The binder, a nanobody, covers a mostly helical surface of a SAP domain-containing protein from unclassified Candidatus Nanohaloarchaea, where tyrosines and leucines lie among charged side chains. Every structure here is computed, and so is every verdict on whether a mutation helps or harms binding; nothing is measured.

Target sequence: MSLERIKELQQKLDIDDVGQKRYLMYRIFEEVLEEIHEEVPEPENRVKKLQEGNGYPYKLAQDFLTESSTMKKREKLDKMIDYLE

Starting nanobody: DVQLVESGGGLVQPGGSLRLSCAYSGSTSDISAMDWYRQAPGKERELVAGILILRSVNADSTNYADSVKGRFTISRDSAKNTVYLQMNSLKPEDTAVYYCNAVVFRDLIFTHYWGQGTQVTVSS

A model of the two together, with the target as the first chain:
């Protein structure tokens, strides 16, 4: 998915925090990871890289997955999107 | 499109257990979430339990309504294209029609598909 399309979805997070936020935020996260993972195609290797949290893009992704605060999850997702710019 | 078929409902005594199944078919590759809802007579439909399908991390994420937490368990068998709701320690207030829901993401739009529902009755 293009960065332009990802930013369209990002704007939708401001419209509905209760109903759609559960699956929209995670869908955006997955689309951002697809852009980062060009060099890591195997799913189990992607999970391993996320668990290790090594390197800037994977550390951000790990921090998003482990964050329990919805507000702080959103902040980390925004930083991941900024990384693609 | 996605087709959903619920099964496993019935009559059970308080304290009993039931396992609901939801078989999904059709264009299933774009399913982002599978949820169970319930609706009792005269009440609004409420979310009971949900699964987020996280393909990029090869994992599922689950969530539950407070009223069922610790008693109900949602699970998915991807090989069988089936989602389950294991309901334990059933109470009369769990009496409702239970609906399976699939959330599909396509063309930047989330679309919901619903089953016809299965009746669960908890009574002495």

Residues are numbered sequentially along each chain, not by an antibody scheme. All mutations are in the nanobody, whose binding loops are CDR1, CDR2 and CDR3. Each design is built on and compared with the current lead, initially the starting nanobody.

## Design 1

Q: Does tryptophan in place of Leu52, with phenylalanine in place of Val57 and methionine in place of Val103, make a stronger binder?

A: No, it is predicted to be weaker. Originally Leu52 rests against target Arg22, Tyr23 and Tyr26, Val57 against target Leu50, and Val103 against target Tyr23. Three larger side chains may crowd the interface, but no reliable pose emerges to confirm that.

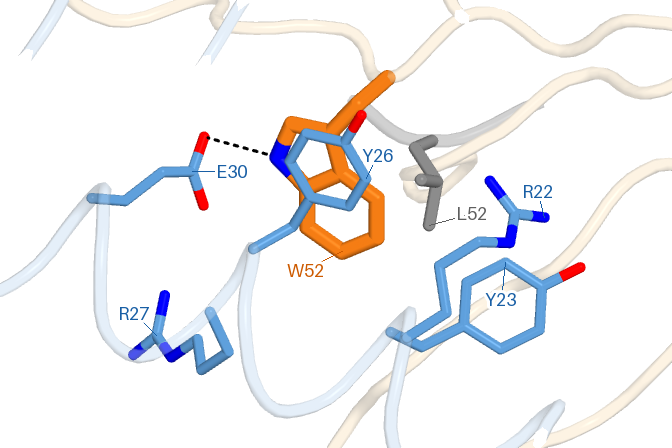
Tryptophan (orange) in place of Leu52 (gray), with target residues including Arg22, Tyr23 and Tyr26 in blue. Each close-up shows one of several predicted models, with close polar atoms joined by dashes; the text follows the consensus of the predictions, so the two can differ.

## Design 2

Q: Would alanine in place of Leu52 and arginine in place of Phe110 give a stronger or weaker candidate?

A: Weaker, the prediction suggests. Phe110 in CDR3 lies against target Tyr23, Leu24 and Arg27. Arginine there might repel target Arg27, while alanine gives up most of Leu52's packing surface. The new contacts are uncertain.

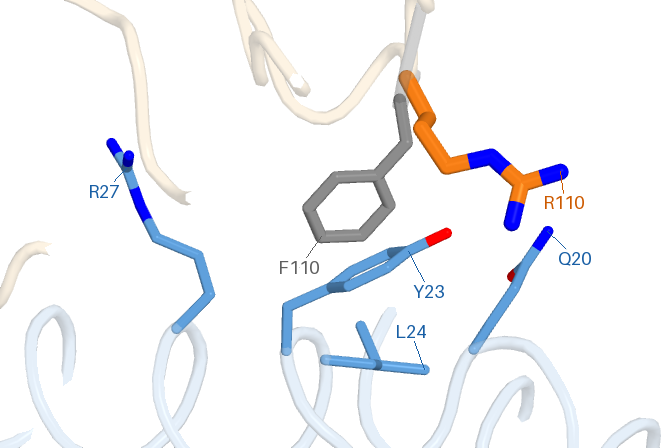
Arginine in place of Phe110, overlaid on the earlier pose beside target Tyr23, Leu24 and Arg27.

## Design 3

Q: Should I expect threonine in place of Ser56 and lysine in place of Leu108 to boost binding?

A: No, expect a decline. Ser56 makes a backbone hydrogen bond with target Glu30, and Leu108 leans on target Met1, Arg5 and Leu9. Lysine could bring positive charge near that arginine, though this design cannot be placed reliably.

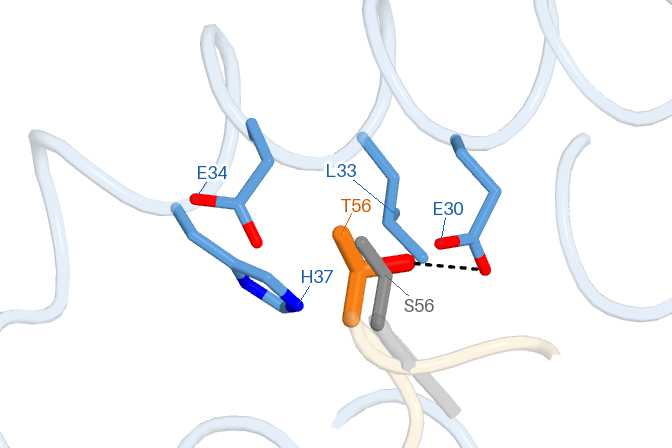
Threonine in place of Ser56, with target Glu30, Leu33, Glu34 and His37.

## Design 4

Q: Is binding stronger with phenylalanine in place of both Ile51 and Leu54, and isoleucine in place of Leu108?

A: No, it is computed to be weaker. In the current lead, Ile51 only grazes target Arg22, while Leu54 meets target Tyr26. All three positions stay hydrophobic, so shape may matter, but without a dependable pose the cause remains open.

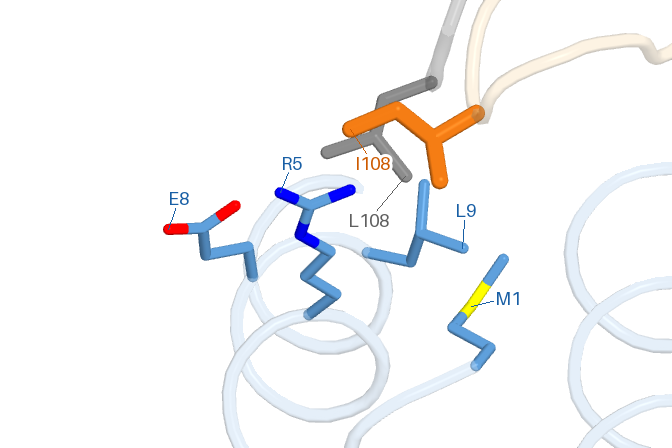
Isoleucine in place of Leu108, with target Met1, Arg5, Glu8 and Leu9.

## Design 5

Q: Would valine in place of Ile53, tyrosine in place of Leu108 and methionine in place of Phe110 strengthen or weaken binding?

A: Weaken it, by prediction. Ile53 hardly reaches target Glu30, whereas both CDR3 residues make substantial contacts. Losing Phe110's ring beside target Tyr23 is one plausible cost, though the new arrangement is unresolved.

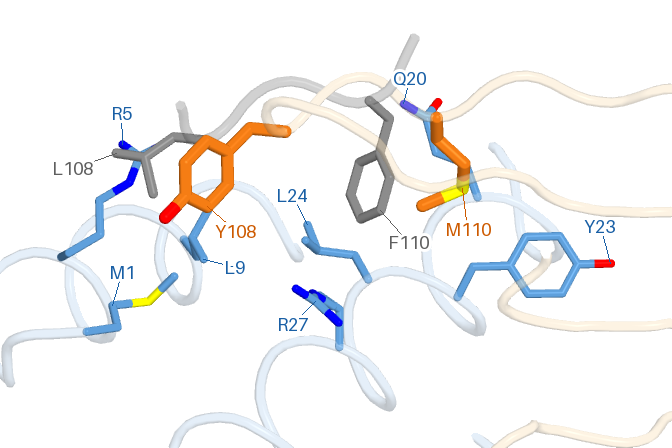
Tyrosine in place of Leu108 and methionine in place of Phe110, with target Arg5, Leu9, Tyr23 and Arg27.

## Design 6

Q: Should glutamine in place of Asn58, tryptophan in place of Leu108 and valine in place of His112 improve binding?

A: No, a decline is expected. Asn58 has no lasting target contact, but His112 touches and hydrogen-bonds to target Tyr23. Valine's side chain cannot make that bond, a possible cost, although no trustworthy pose is available.

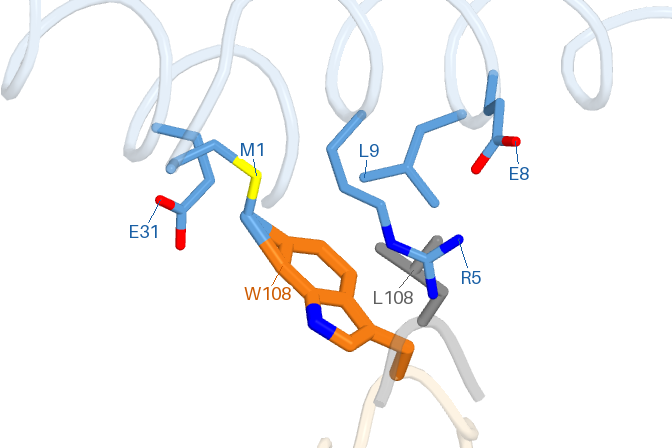
Tryptophan in place of Leu108, with target Met1, Arg5, Leu9 and Glu31.

## Design 7

Q: Do aspartate in place of Ser32 and phenylalanine in place of Leu52 make a stronger binder?

A: Yes, it is predicted to be stronger. In CDR1, Ser32's hydrogen bond to target Arg27 becomes a salt bridge, and Phe52 keeps leucine's contacts with target Arg22, Tyr23 and Tyr26. Binder Tyr37 gains a hydrogen bond to target Tyr23, and binder Arg55 no longer sits near the like-charged target Arg27. Charge pairing and aromatic packing may both help. This becomes the current lead.

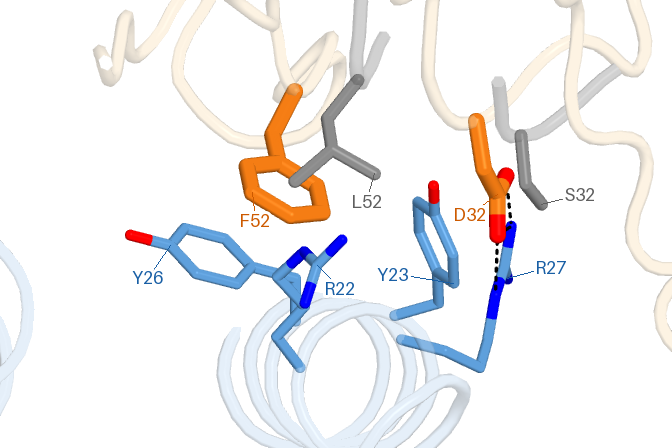
Phenylalanine in place of Leu52 and aspartate in place of Ser32, with target Arg22, Tyr23, Tyr26 and Arg27.

## Design 8

Q: Would glutamate in place of Ser56 and tyrosine in place of Ile109 give a stronger or weaker candidate?

A: Far weaker, the prediction suggests. Ser56 now hydrogen-bonds to target Glu30 and touches target Glu34, while Ile109 has no consistent partner. The design finds no convincing pose, so contacts cannot explain the drop.

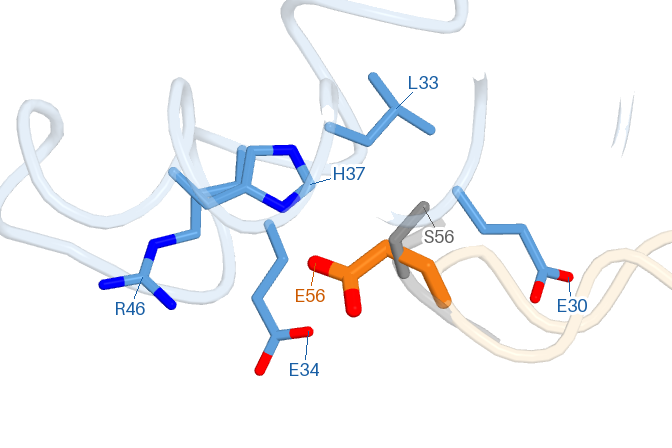
Glutamate in place of Ser56, with target Glu30, Glu34, His37 and Arg46.

## Design 9

Q: Should I expect a boost from valine in place of Met34, glutamate in place of Ser56 and glutamine in place of Asn101?

A: No, expect a steep decline. Position 34 makes no stable target contact either way. Glu56 reaches target Leu33 and hydrogen-bonds to target His37, but approaches the negative target Glu34. Gln101 hydrogen-bonds to target Tyr23, which Asn101 only brushes, and binder Leu54 loses target Phe29. These mixed changes hardly explain so large a loss.

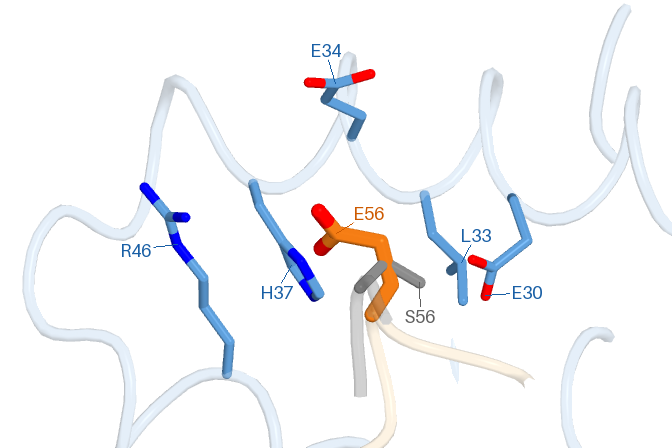
Glutamate in place of Ser56, with target Leu33, Glu34 and His37.

## Design 10

Q: Is binding stronger with tryptophan in place of Phe52, lysine in place of Arg55 and glutamate in place of Ser56?

A: No, it is modelled as weaker. Trp52 trades target Arg22 for Arg27 and hydrogen-bonds to target Glu30, with which Lys55 keeps a backbone bond. Glu56 gains a salt bridge with target Arg46. However, Glu56 lies near target Glu34 and binder Asp32 near target Glu30, so repulsion may offset the gains.

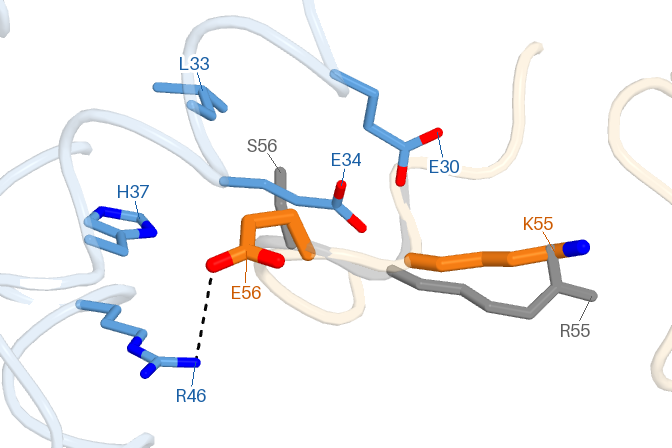
Glutamate in place of Ser56 and lysine in place of Arg55, with target Glu30, Glu34 and Arg46.

## Design 11

Q: Would glutamate in place of Ser56 and glutamine in place of Asn101 strengthen or weaken binding?

A: Weaken it, by prediction. The hydrogen bonds to target His37 and Tyr23 reappear, as does the like charge beside target Glu34. This is design 9 with Met34 retained, and its smaller loss suggests that valine is costly in that combination.

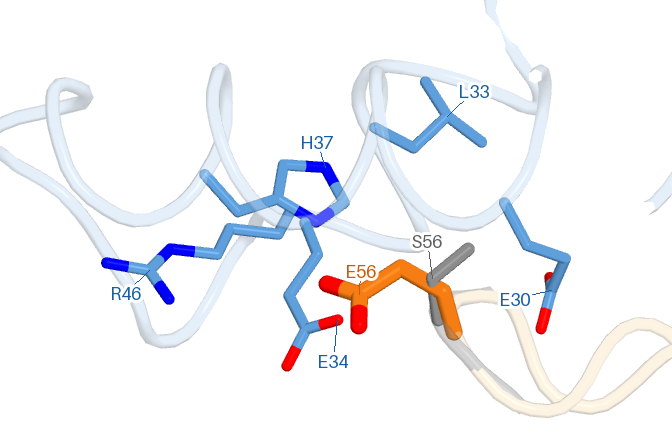
Glutamate in place of Ser56, with target Glu30, Leu33, Glu34 and His37.

## Design 12

Q: Should leucine in place of Phe52, tyrosine in place of Arg55 and proline in place of Leu108 improve binding?

A: No, a large decline is expected. Leucine removes the ring lying against target Arg22, Tyr23 and Tyr26, and tyrosine alters a residue that makes a backbone bond with target Glu30. Leu108 only skims the target in the current lead, but proline could distort CDR3. The pose is too uncertain to tell.

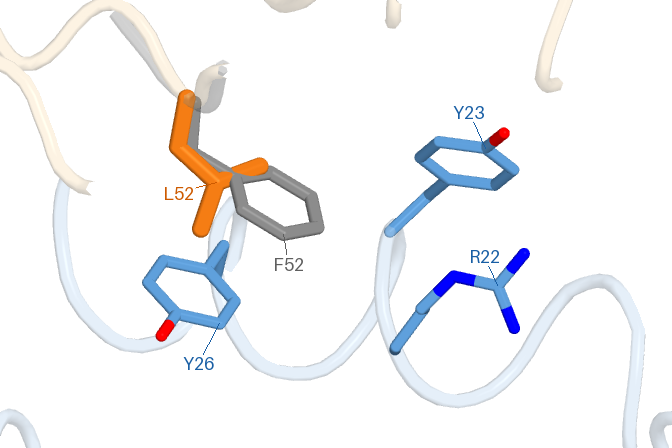
Leucine in place of Phe52, overlaid on the earlier pose beside target Arg22, Tyr23 and Tyr26.

## Design 13

Q: Do histidine in place of Arg55, threonine in place of Ser56 and arginine in place of Phe105 make a stronger binder?

A: No, it is predicted to be weaker. Both CDR2 replacements preserve their bonds to target Glu30. Phe105 rests on target Leu9 and Arg27, whereas Arg105 puts positive charge near target Arg5 and Arg27, and binder Asp32 loses its salt bridge. Charge mismatch seems the likeliest cause.

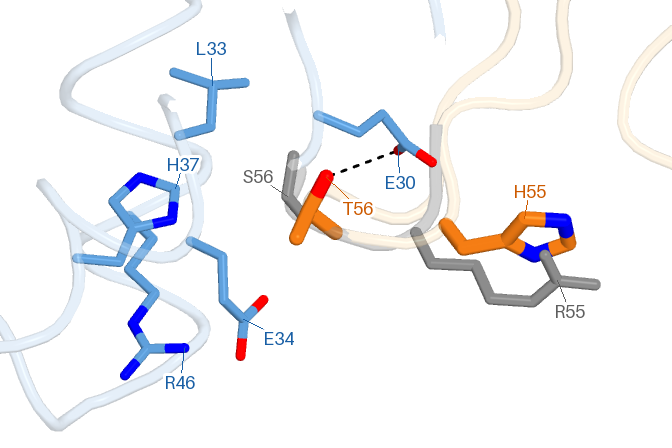
Threonine in place of Ser56 and histidine in place of Arg55, with target Glu30 and Glu34.

## Design 14

Q: Would valine in place of Met34, glutamate in place of Ser56 and aspartate in place of Leu108 give a stronger or weaker candidate?

A: Stronger, the prediction suggests. Asp108 replaces leucine's glancing contacts with a salt bridge to target Arg5. Glu56 again bonds to target His37 near target Glu34, and Val34 has no steady partner. Since those two mutations also occur in design 9, the salt bridge is an attractive explanation, though never tested alone. All three carry forward in the current lead.

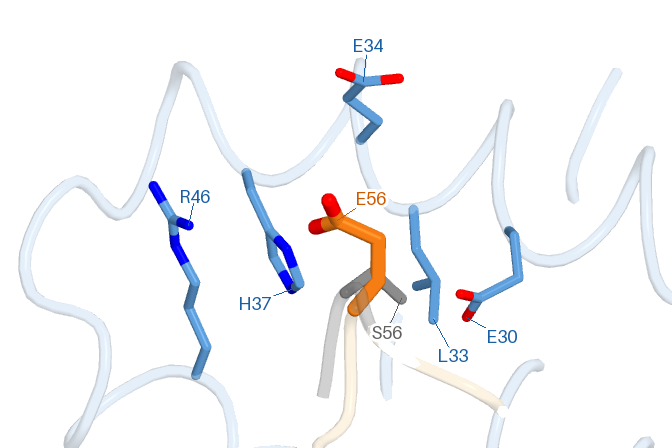
Glutamate in place of Ser56, with target Glu30, Leu33, Glu34 and His37.

## Design 15

Q: Should I expect a boost from glutamate in place of Asp35, methionine in place of Phe52 and phenylalanine in place of Leu54?

A: No, expect a sharp decline. The nanobody adopts a different pose. Position 35's salt bridge switches from target Arg22 to Arg27, Met52 lacks the contacts with target Arg22 and Tyr26, and position 54 leaves target Tyr26 and Glu30 for Ile15 and Leu24. Together, even conservative mutations can apparently dislodge an interface.

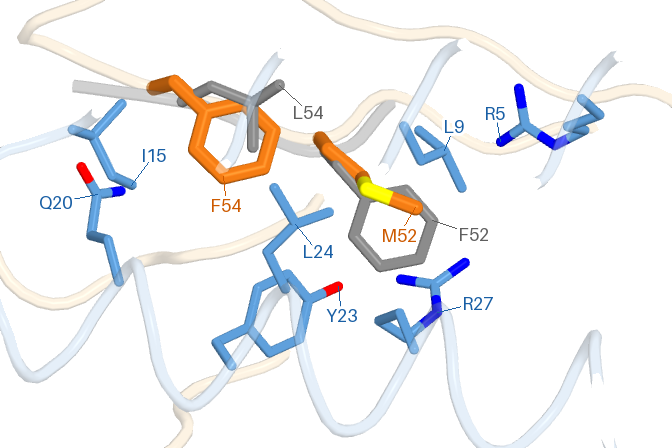
Methionine in place of Phe52 and phenylalanine in place of Leu54, with the old binder overlaid on the new pose near target Ile15, Tyr23, Leu24 and Arg27.

## Design 16

Q: Is binding stronger with lysine in place of Arg55, aspartate in place of Asn58 and methionine in place of Phe105?

A: No, it is computed to be far weaker. The pose shifts: position 55 leaves target Glu30 for Asp17 and Gln20, position 105 moves from target Arg27 to Arg22, Tyr23 and Tyr26, and Asp58 finds no stable partner. Losing Asp108's salt bridge and Phe110's contact with target Arg27 probably contributes.

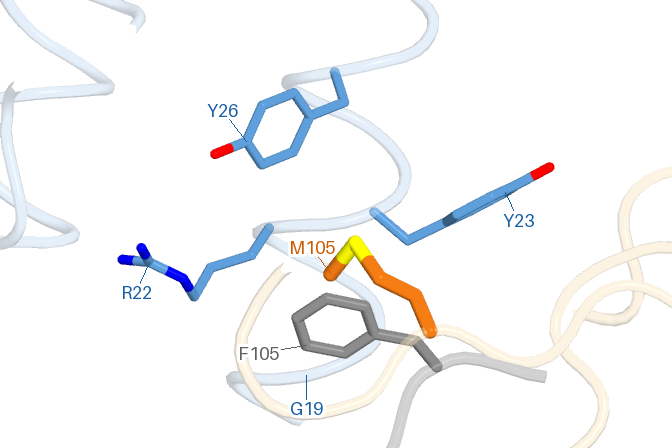
Methionine in place of Phe105, with the old binder overlaid on the new pose near target Arg22, Tyr23 and Tyr26.

## Design 17

Q: Would alanine in place of Arg55 and asparagine in place of His112 strengthen or weaken binding?

A: Weaken it, by prediction. Ala55 keeps the backbone bond to target Glu30, but Asn112 gives up histidine's packing against target Tyr23. That loss may outweigh a new salt bridge between binder Glu56 and target Arg46.

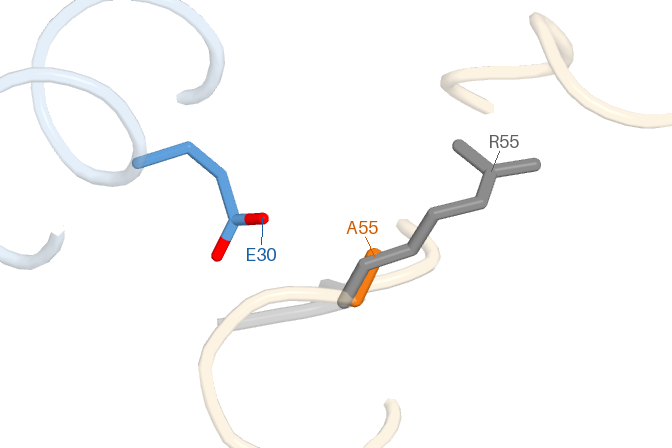
Alanine in place of Arg55, with target Glu30.

## Design 18

Q: Should asparagine in place of Phe52, glycine in place of Asn58 and glutamine in place of Asn101 improve binding?

A: Yes, a boost is predicted. Asn52 gives up packing against target Tyr23, keeps target Tyr26 and hydrogen-bonds to target Arg22, as binder Asn63 stops doing so. Gln101 bonds to target Tyr23, and Gly58 loses only a faint contact with target Val47. The new hydrogen bonds may compensate for the lost ring. All three mutations are kept.

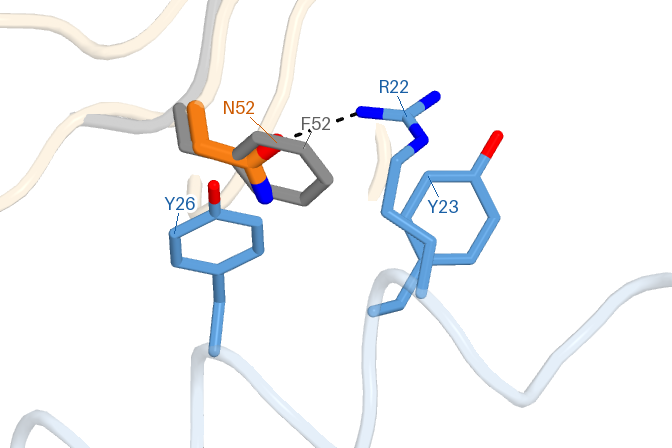
Asparagine in place of Phe52, with target Arg22, Tyr23 and Tyr26.

## What the predictions favor

Design 18 is the best overall, predicted to bind far better than the start, with moderate confidence in its interface. It carries Asp32, Val34, Asn52, Glu56, Gly58, Gln101 and Asp108.

Final nanobody: DVQLVESGGGLVQPGGSLRLSCAYSGSTSDIDAVDWYRQAPGKERELVAGINILREVGADSTNYADSVKGRFTISRDSAKNTVYLQMNSLKPEDTAVYYCQAVVFRDDIFTHYWGQGTQVTVSS

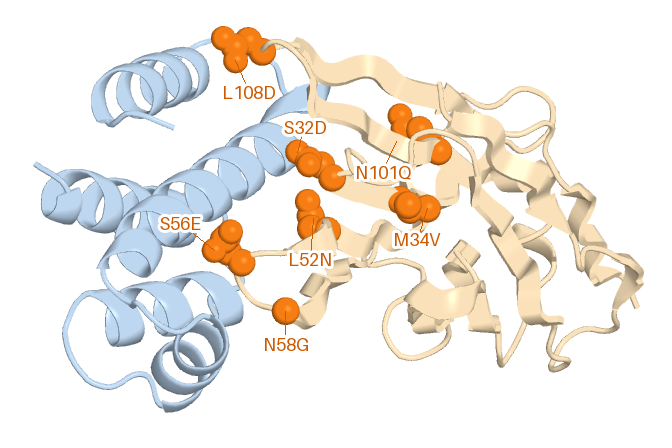
The final complex, with the target pale blue, the binder pale orange and the side chains that differ from the start as orange spheres.

The predictions favor acidic partners for the target's arginines: binder Asp32 for Arg27, Asp35 for Arg22 and Asp108 for Arg5. Target Tyr23 offers both a ring and a hydroxyl, and the favored binder surrounds it with packing from Val103, Phe110 and His112 and hydrogen bonds from Asp35, Tyr37 and Gln101. Hydrophobic side chains complete the interface, with Phe105 against target Arg27, Leu54 against target Tyr26, and Val57 against target Phe29, Leu50 and Leu65.

Binder positions 55 and 56 hold target Glu30 through backbone hydrogen bonds that survive several side chains. Position 52 accepts phenylalanine or asparagine in improved designs, while Val34, Glu56 and Gln101 appear in both gains and losses, so their individual value is uncertain.

The predictions disfavor designs with positive charge at 105, 108 or 110, tryptophan at 52, or no ring at 110 or 112, although each of these is tested only alongside other mutations.